Designing a minibinder against a DUF4440 domain-containing protein

Target sequence: MPMTEKKLHEIYRTLVDGMIEKDTHAIDRVMMDGSYLTHITGYKQKKCEWLKAIEEETMKYYSVHEEFLEIIYRERTARVIARILVDARIDGYRNIWPLELTLFLVKFGKEWMISNIEAKMY

Starting binder, 87 residues: NNENKEKVKRIKELLEKLEELIKLGEITDEIHKEVIKISDEIMELKEEIGDDDSEEVRKIRKEISEALYIAVTMRNAYRRGIPYEPQ

In silico complex, binder last:
């Protein structure tokens, strides 16, 4: 695996593991300030609001099963496309949510950070 | 499974009602309560169906997941005082 692809994969792992472990500090380190999660409805949830939801367990993630992962990158931009089965309790409903997450990443110096996350159902 | 066919029929009726509520541009207290009530009944019926692998049940599970995800987002916007904009 090329070095850049390995770094991008590690950021994806940090995000997913952070969701499951409620490690909002880890998620915060890999997401840009002012970033957001765009839900299938078009609702843009700010990073701070999403991390608060994780901390308060209004979004509680139990496990993530990966069915597909694709990493596409250029010199300063990248996408990580993941199709995942997410066992989560969202606003009181526990379900297996089949989500396609697209992580948009940008490079600052030698470091990659998530600039935006889009979620849709597959 | 004939027992599950009746539960699927009820879920389809509830999903149609939920979709009507989701299409509304604003969420009142009354609509919010109705969305919760419908969502809770759908989840109860889904659990009662269990592990049925029929095509009909697999299709309705997908429809349930899509509708519940939208409903949860709608409820989250309501609690934050943010306008919900359906797609």
């Amino acid at each position: 695996m090329p070095m850049t692809e390995k770094k991008l994969h590690e950021i994806y792992r940090t995000l997913v593991d952070g969701m499951i472990e409620k490690d909002t500090h880890a998620i915060d380190r890999v997401m840009m300030d002012g970033s957001y999660l765009t839900h299938i409805t078009g609702y843009k949830q700010k990073k701070c609001e999403w991390l608060k939801a994780i901390e308060e367990e209004t979004m509680k993630y139990y496990s993530v099963h990966e069915e597909f992962l694709e990493i596409i990158y250029r010199e300063r931009t990248a996408r990580v496309i993941a199709r995942i089965l997410v066992d989560a309790r969202i606003d009181g409903y526990r379900n297996i949510w089949p989500l396609e997450l697209t992580l948009f990443l940008v490079k600052f110096g030698k470091e990659w950070m998530i600039s935006n996350i889009e979620a849709k159902m597959y | 499974n004939n027992e599950n066919k009746e539960k699927v029929k009820r879920i389809k009726e509830l999903l149609e009602k939920l979709e009507e509520l989701i299409k509304l541009g604003e969420i009142t207290d009354e609509i919010h309560k109705e969305v919760i009530k419908i969502s809770d009944e759908i989840m109860e019926l889904k659990e009662e169906i269990g592990d049925d692998d029929s095509e009909e049940v697999r299709k309705i599970r997908k429809e349930i997941s899509e509708a519940l995800y939208i409903a949860v987002t709608m409820r989250n916007a309501y609690r934050r005082g943010i306008p919900y904009e359906p797609q």

The target site consists of strand residues H39, Y43, D87, R89, I90, Y93 to P98 and M121, together with loop residues I40, T41, D91 and G92. All structures and binding outcomes here are computational predictions, not measurements. Each trial alters the parent, meaning the best design so far, and is compared with it.

Trial 1 changes Y to F at position 69, in the binder's third helix. Against the target, this makes for an essentially unchanged binder in the prediction. Neither version can be placed reliably on the target, so removing the hydroxyl reveals little. Y69 stays.

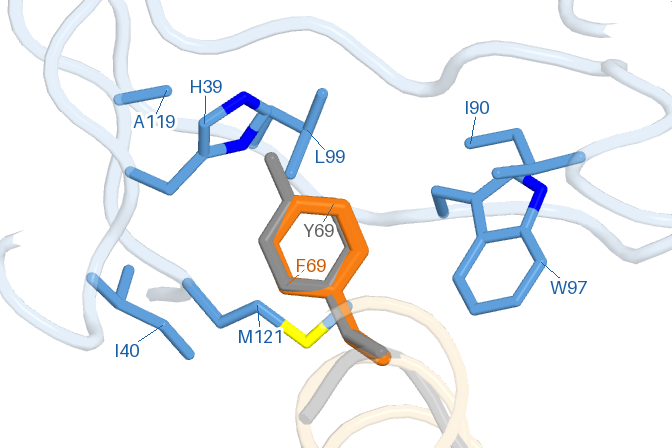
Y to F at position 69 near target H39, I40, W97 and M121, with the old side chain gray, the new one orange and target residues blue. Only one of the repeated predictions is pictured each time, with dashes for its possible hydrogen bonds; the description keeps to bonds found in a majority of the models.

Trial 2 changes V to I at position 72 and T to V at position 73, both in helix 3. Swapping these in is predicted to leave the design a stronger binder. A defined complex now appears, with binder I72 against target I90, D91, Y93 and W97, and binder V73 against target T41. The extra carbon at 72 plausibly suits this largely hydrophobic patch, though the trial cannot separate the changes. Both carry forward.

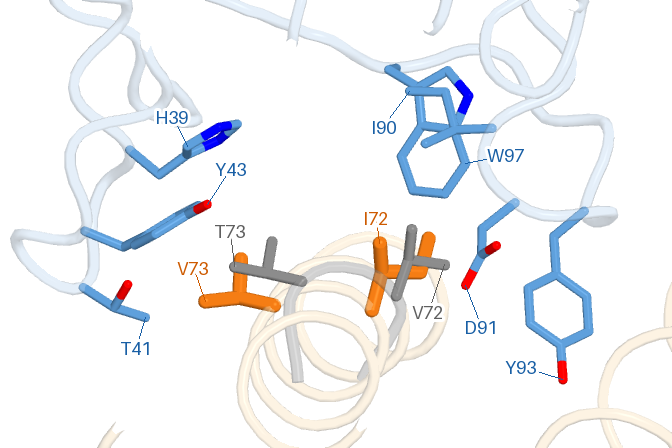
V to I at position 72 and T to V at position 73, with target T41, I90, D91, Y93 and W97.

Trial 3 changes Q to E at position 87, the binder's last residue. For this variant, binding probably persists unchanged. The glutamine only grazes target I40 and T41, while the glutamate rests against target G42. Binder Y69 and Y84 also pick up contacts, to no evident benefit. Q87 stays.

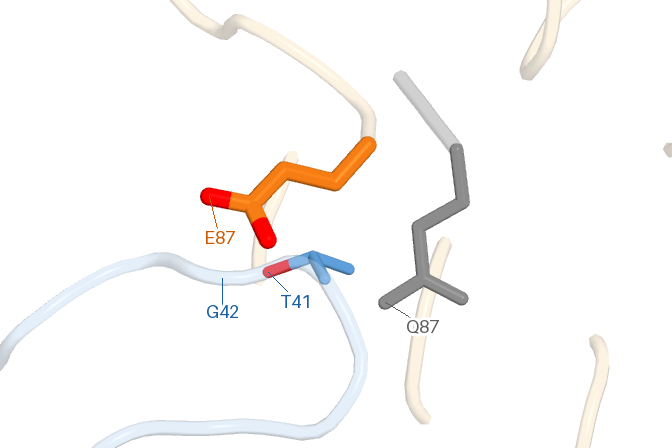
Q to E at position 87 beside target T41 and G42, with the old binder laid onto the new pose.

Trial 4 changes K to Q at position 46 in helix 2, along with R to A at position 75 and N to D at position 76 in helix 3. This binder is a far stronger predicted hit than the parent. Locally it loses contacts: position 46 gives up a hydrogen bond to target N95, position 75 a salt bridge to target D91 and a hydrogen bond to target Y93, and position 76 a faint touch on D91.

The binder shifts, however. Its H32 now hydrogen-bonds to the target's Y93 and the backbone of D91, while its D40 and M43 leave Y93 and its Y69 loses a bond to target H39. Removing the long arginine may allow a better seating, but no single change can be credited. All three carry forward.

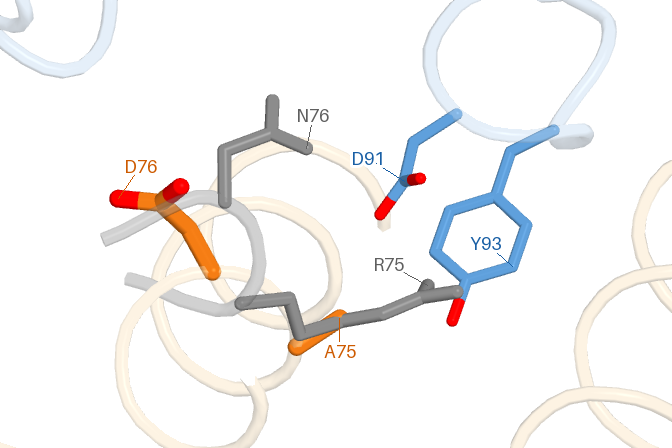
R to A at position 75 and N to D at position 76, with target D91 and Y93.

Trial 5 changes D to Y at position 40 in helix 2 and R to F at position 80 in helix 3. The pair yields a binder expected to grip the target far less firmly than the parent. Binder D40 forms a salt bridge with target R89, and binder R80 lies against target Y43. Neither aromatic replacement finds a lasting partner, and the binder sits differently. Losing the salt bridge may contribute, but either change could be responsible. Both are dropped.

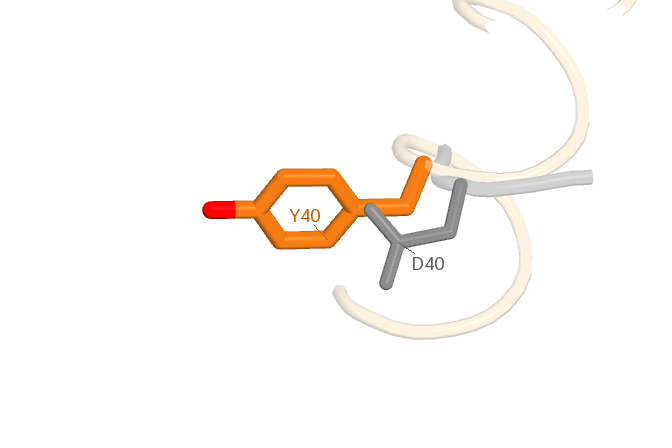
D to Y at position 40, with the old binder laid onto the new pose and no target residue near enough to draw.

Trial 6 changes S to I at position 65, in helix 3. Against the target, this makes for a better predicted binder. The serine hydrogen-bonds to target N95, whereas the isoleucine nestles against target P98 and M121. Covering these nonpolar side chains seems worth more than the polar bond. Elsewhere, binder D76 gains a hydrogen bond to target T41 and binder Y69 loses one to the backbone of target I40. I65 carries forward.

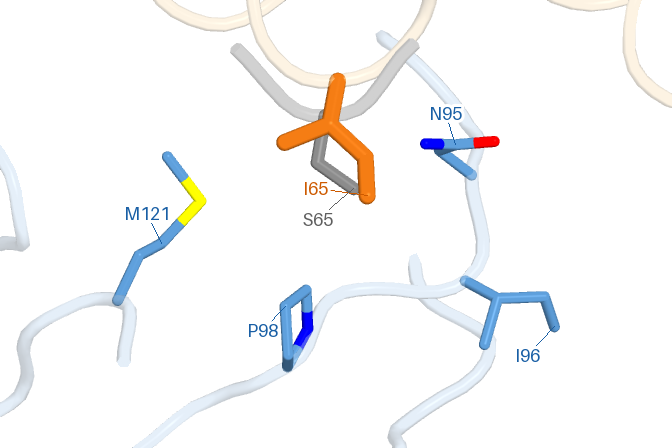
S to I at position 65, with target N95, P98 and M121.

Trial 7 changes S to W at position 39 in helix 2, with L to K at position 68 and R to N at position 80 in helix 3. Swapping these in is expected to leave a much weaker binder. In the parent, binder S39 touches target Y93 and hydrogen-bonds to the backbone of target R94, binder L68 covers target N95 and W97, and binder R80 meets target Y43. The variant has no reliable placement. Tryptophan may be too bulky for the serine's spot, and lysine may bring a charge into hydrophobic packing. None of the changes is kept.

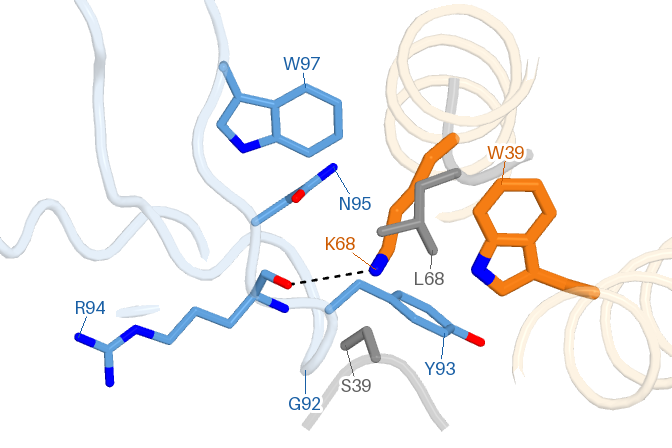
L to K at position 68 and S to W at position 39, with target Y93, R94, N95 and W97.

Trial 8 changes R to Q at position 79, in helix 3. For this variant, binding probably deteriorates. The arginine forms a salt bridge with target D91, while the neutral glutamine makes no lasting contact. Binder D76 also ends up near D91, so the cost may come from two acids meeting with less positive charge nearby. R79 stays.

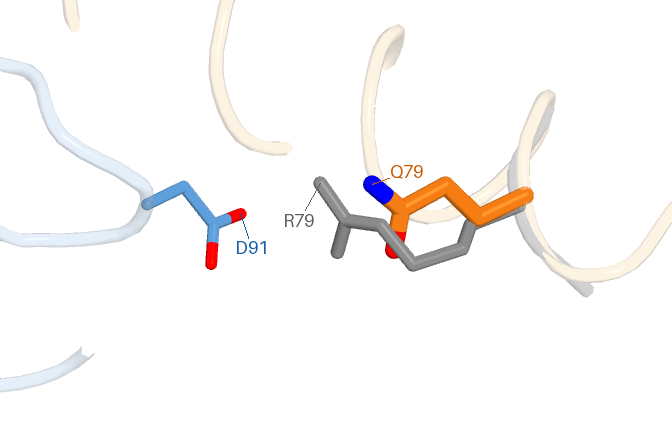
R to Q at position 79, with target D91.

Trial 9 changes V to T at position 73, restoring the starting residue. This binder is a comparable predicted hit to the parent. The two similarly shaped side chains each just brush target T41, though binder D76 loses its packing there. This suggests that position 72 mattered more in trial 2, although the background has since changed. V73 stays.

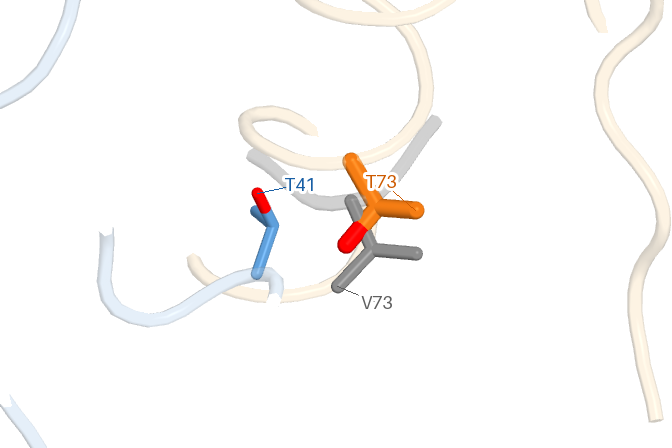
V to T at position 73, with target T41.

Trial 10 changes V to Y at position 35, Q to L at position 46 and L to W at position 68. Together they yield a binder modelled to grip much less firmly than the parent. Binder V35, in helix 2, lies against target Y93, binder Q46 by now hydrogen-bonds to target N95, and binder L68 meets N95 and target W97. The variant finds no dependable position on the target. The large rings may crowd the interface, and leucine cannot make the glutamine's bond, but these effects are not separable. All are dropped.

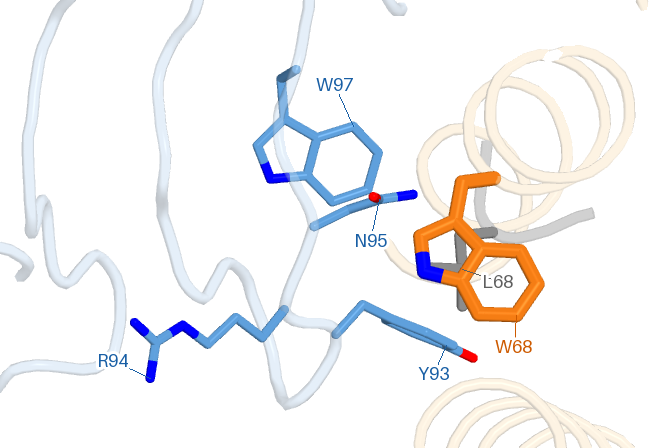
L to W at position 68, with target Y93, N95 and W97.

Trial 11 changes Q to N at position 46. Against the target, this makes for a far worse binder in the prediction. Asparagine keeps the amide but is one carbon shorter, and the hydrogen bond to target N95 disappears. Binder S39 also loses its bond to the backbone of target R94, and binder M43 comes away from target R94 and I96. Reach at position 46 appears to help hold helix 2 along this strand. Q46 stays.

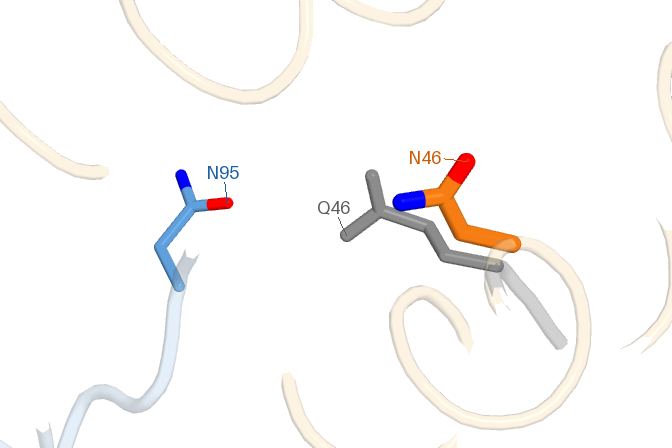
Q to N at position 46, with target N95.

Trial 12 changes R to K at position 79. Swapping in lysine is predicted to leave an about equally good binder. As with glutamine, the salt bridge to target D91 goes and binder D76 approaches D91. Since lysine is tolerated and glutamine costs something, positive charge near these acids probably matters more than a fixed bridge. R79 stays.

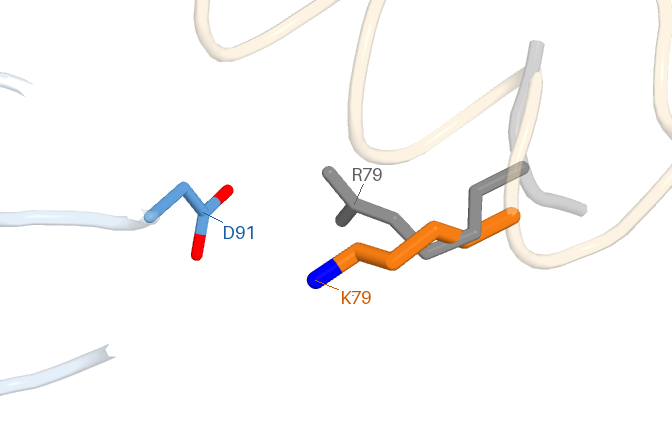
R to K at position 79, with target D91.

Trial 13 changes D to Y at position 76. For this variant, binding probably weakens. The aspartate touches and hydrogen-bonds to target T41, while the tyrosine leans on target Y43 and D91 instead. The ring may be awkwardly large here, and its new contacts apparently do not repay what is lost. D76 stays.

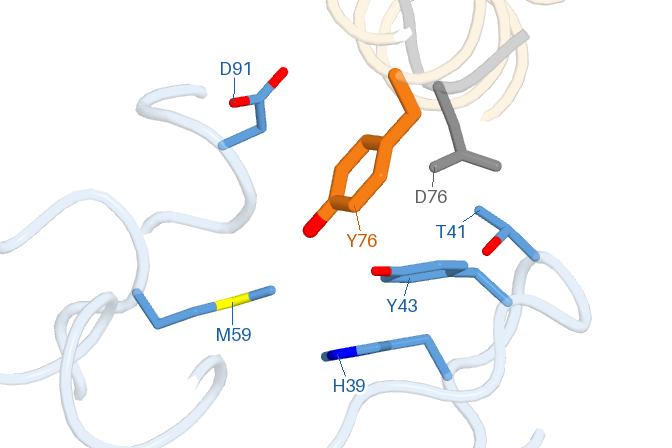
D to Y at position 76, with target T41, Y43 and D91.

Trial 14 changes D to E at position 40. This binder is a far weaker predicted hit than the parent. Both acids form the salt bridge with target R89, so charge alone is not enough. With glutamate, binder S39 loses its bond to the backbone of target R94 and binder D76 leaves target T41, although binder H32, I65 and L68 gain packing. The longer side chain may nudge helix 2 out of place, but the contacts do not fully explain so large a drop. D40 stays.

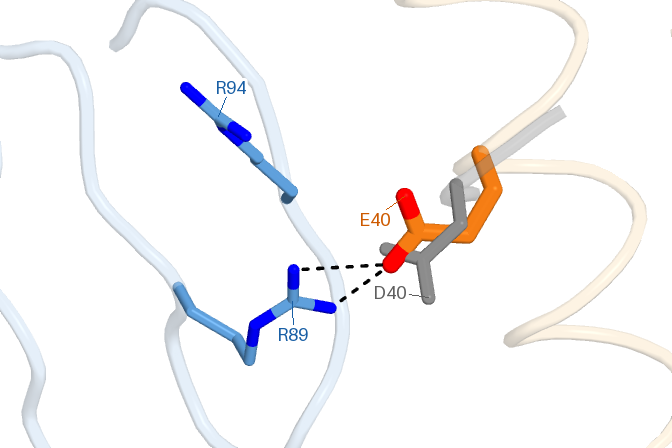
D to E at position 40, with target R89 and R94.

Trial 15 changes I to M at position 72. This yields a binder predicted to grip the target more firmly than the parent. Methionine keeps the isoleucine's contacts with target I40, I90, Y93 and W97 and extends to target H39, T41 and D91. Its flexible, unbranched chain seems to fill this hollow better.

Binder I65 now reaches target W97, binder L68 reaches target Y93, and binder E47 forms a salt bridge with target R94. The gain comes despite binder D76 leaving target T41 and binder R79 losing its bridge to target D91. M72 carries forward.

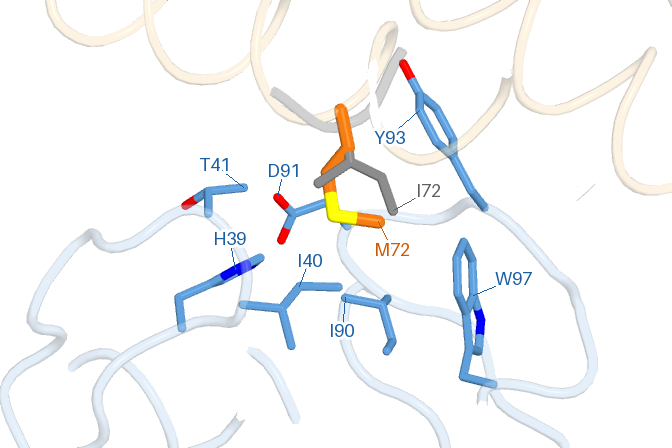
I to M at position 72, with target H39, I40, T41, I90, D91, Y93 and W97.

Trial 16 changes V to Q at position 35. Against the target, this makes for a much worse predicted binder. Glutamine still touches target Y93 and adds a hydrogen bond to it, and binder R79 regains its salt bridge. However, binder H32 loses its own bond to Y93, binder L68 slips off that ring, and binder I65 leaves target W97. The longer polar side chain appears to disturb an arrangement that compact valine supports. V35 stays.

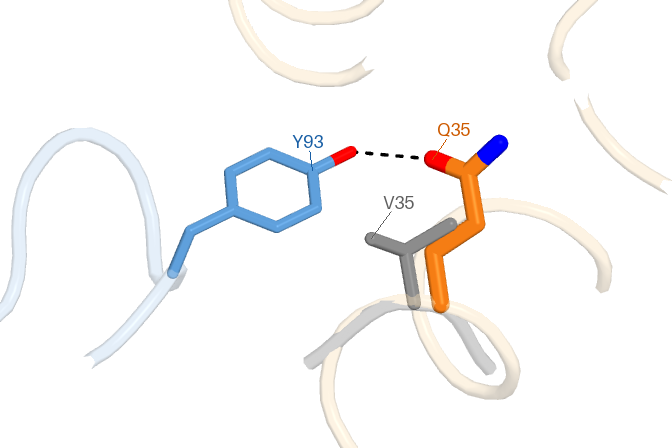
V to Q at position 35, with target Y93.

Trial 17 changes A to L at position 71 and D to F at position 76, both in helix 3. Swapping these in is expected to leave a weaker binder. Alanine sits snugly against target Y93, while the larger leucine only skims it. Phenylalanine removes the like-charge pairing with target D91 and rests on target Y43, much as tyrosine did. Extra bulk at either position could explain the loss. Both are dropped.

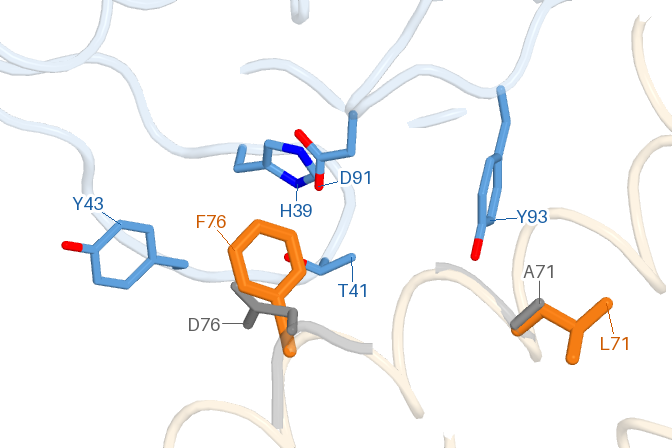
D to F at position 76 and A to L at position 71, with target Y43, D91 and Y93.

Trial 18 changes E to R at position 47, in helix 2. For this variant, binding probably stays about the same. Glutamate forms a salt bridge with target R94 but lies near the acidic target D87. Arginine gives up both, sits near the like charge of R94, and binder I65 loses touch with target W97. The mixed charges here may explain why neither sign is preferred. E47 stays.

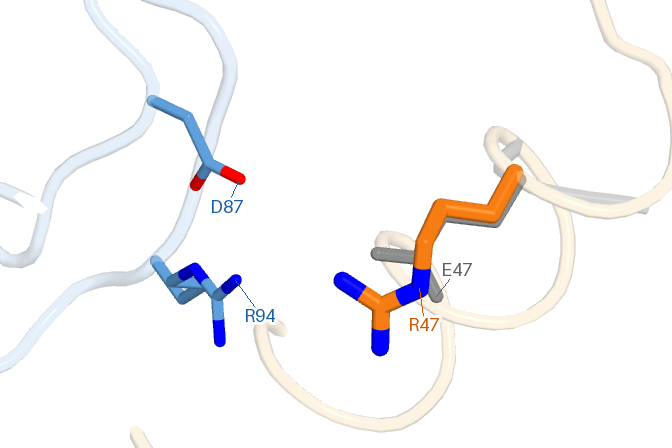
E to R at position 47, with target D87 and R94.

The best design overall comes from trial 15. It carries Q46, I65, M72, V73, A75 and D76, has a confidently modelled interface, and is predicted to bind far better than the start.

Final sequence: NNENKEKVKRIKELLEKLEELIKLGEITDEIHKEVIKISDEIMELQEEIGDDDSEEVRKIRKEIIEALYIAMVMADAYRRGIPYEPQ

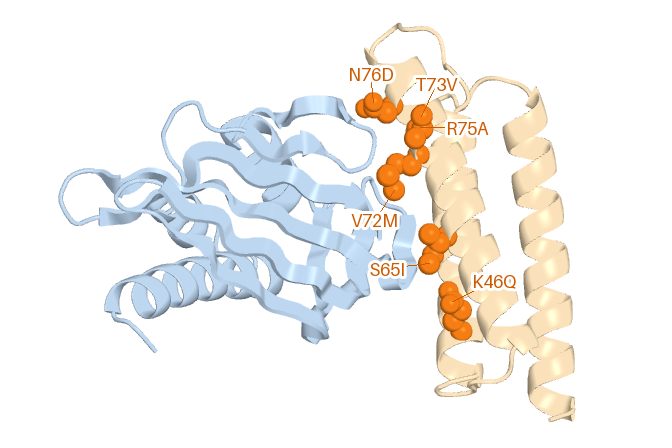
The whole final complex, with the target pale blue, the binder pale orange and side chains that differ from the start as orange spheres.

The predictions favor a binder that surrounds target Y93 and covers the nonpolar surface running from target I40 and I90 through W97 to P98 and M121. On binder helix 3, that means flexible methionine at 72 and hydrophobic isoleucine at 65, with L68 and Y69 completing the packing. Compact binder residues V35, S39 and A71 fit against target Y93, and binder H32 hydrogen-bonds to it. Alanine at 75 belongs to the favored set but is never tested alone.

Along binder helix 2, the predictions favor polar side chains of a particular length: aspartate at 40 for target R89 and glutamine at 46 for target N95, with M43 lying along the strand between them. Binder position 79 does best with a positive charge near target D91, while 47, 73 and 87 tolerate the replacements tried. The changes to avoid are lengthening 40, shortening 46, putting glutamine at 35 and placing an aromatic ring at 76. Added bulk at 39, 68 or 71 and charge at 68 also look unfavorable, though they appear only in combined changes.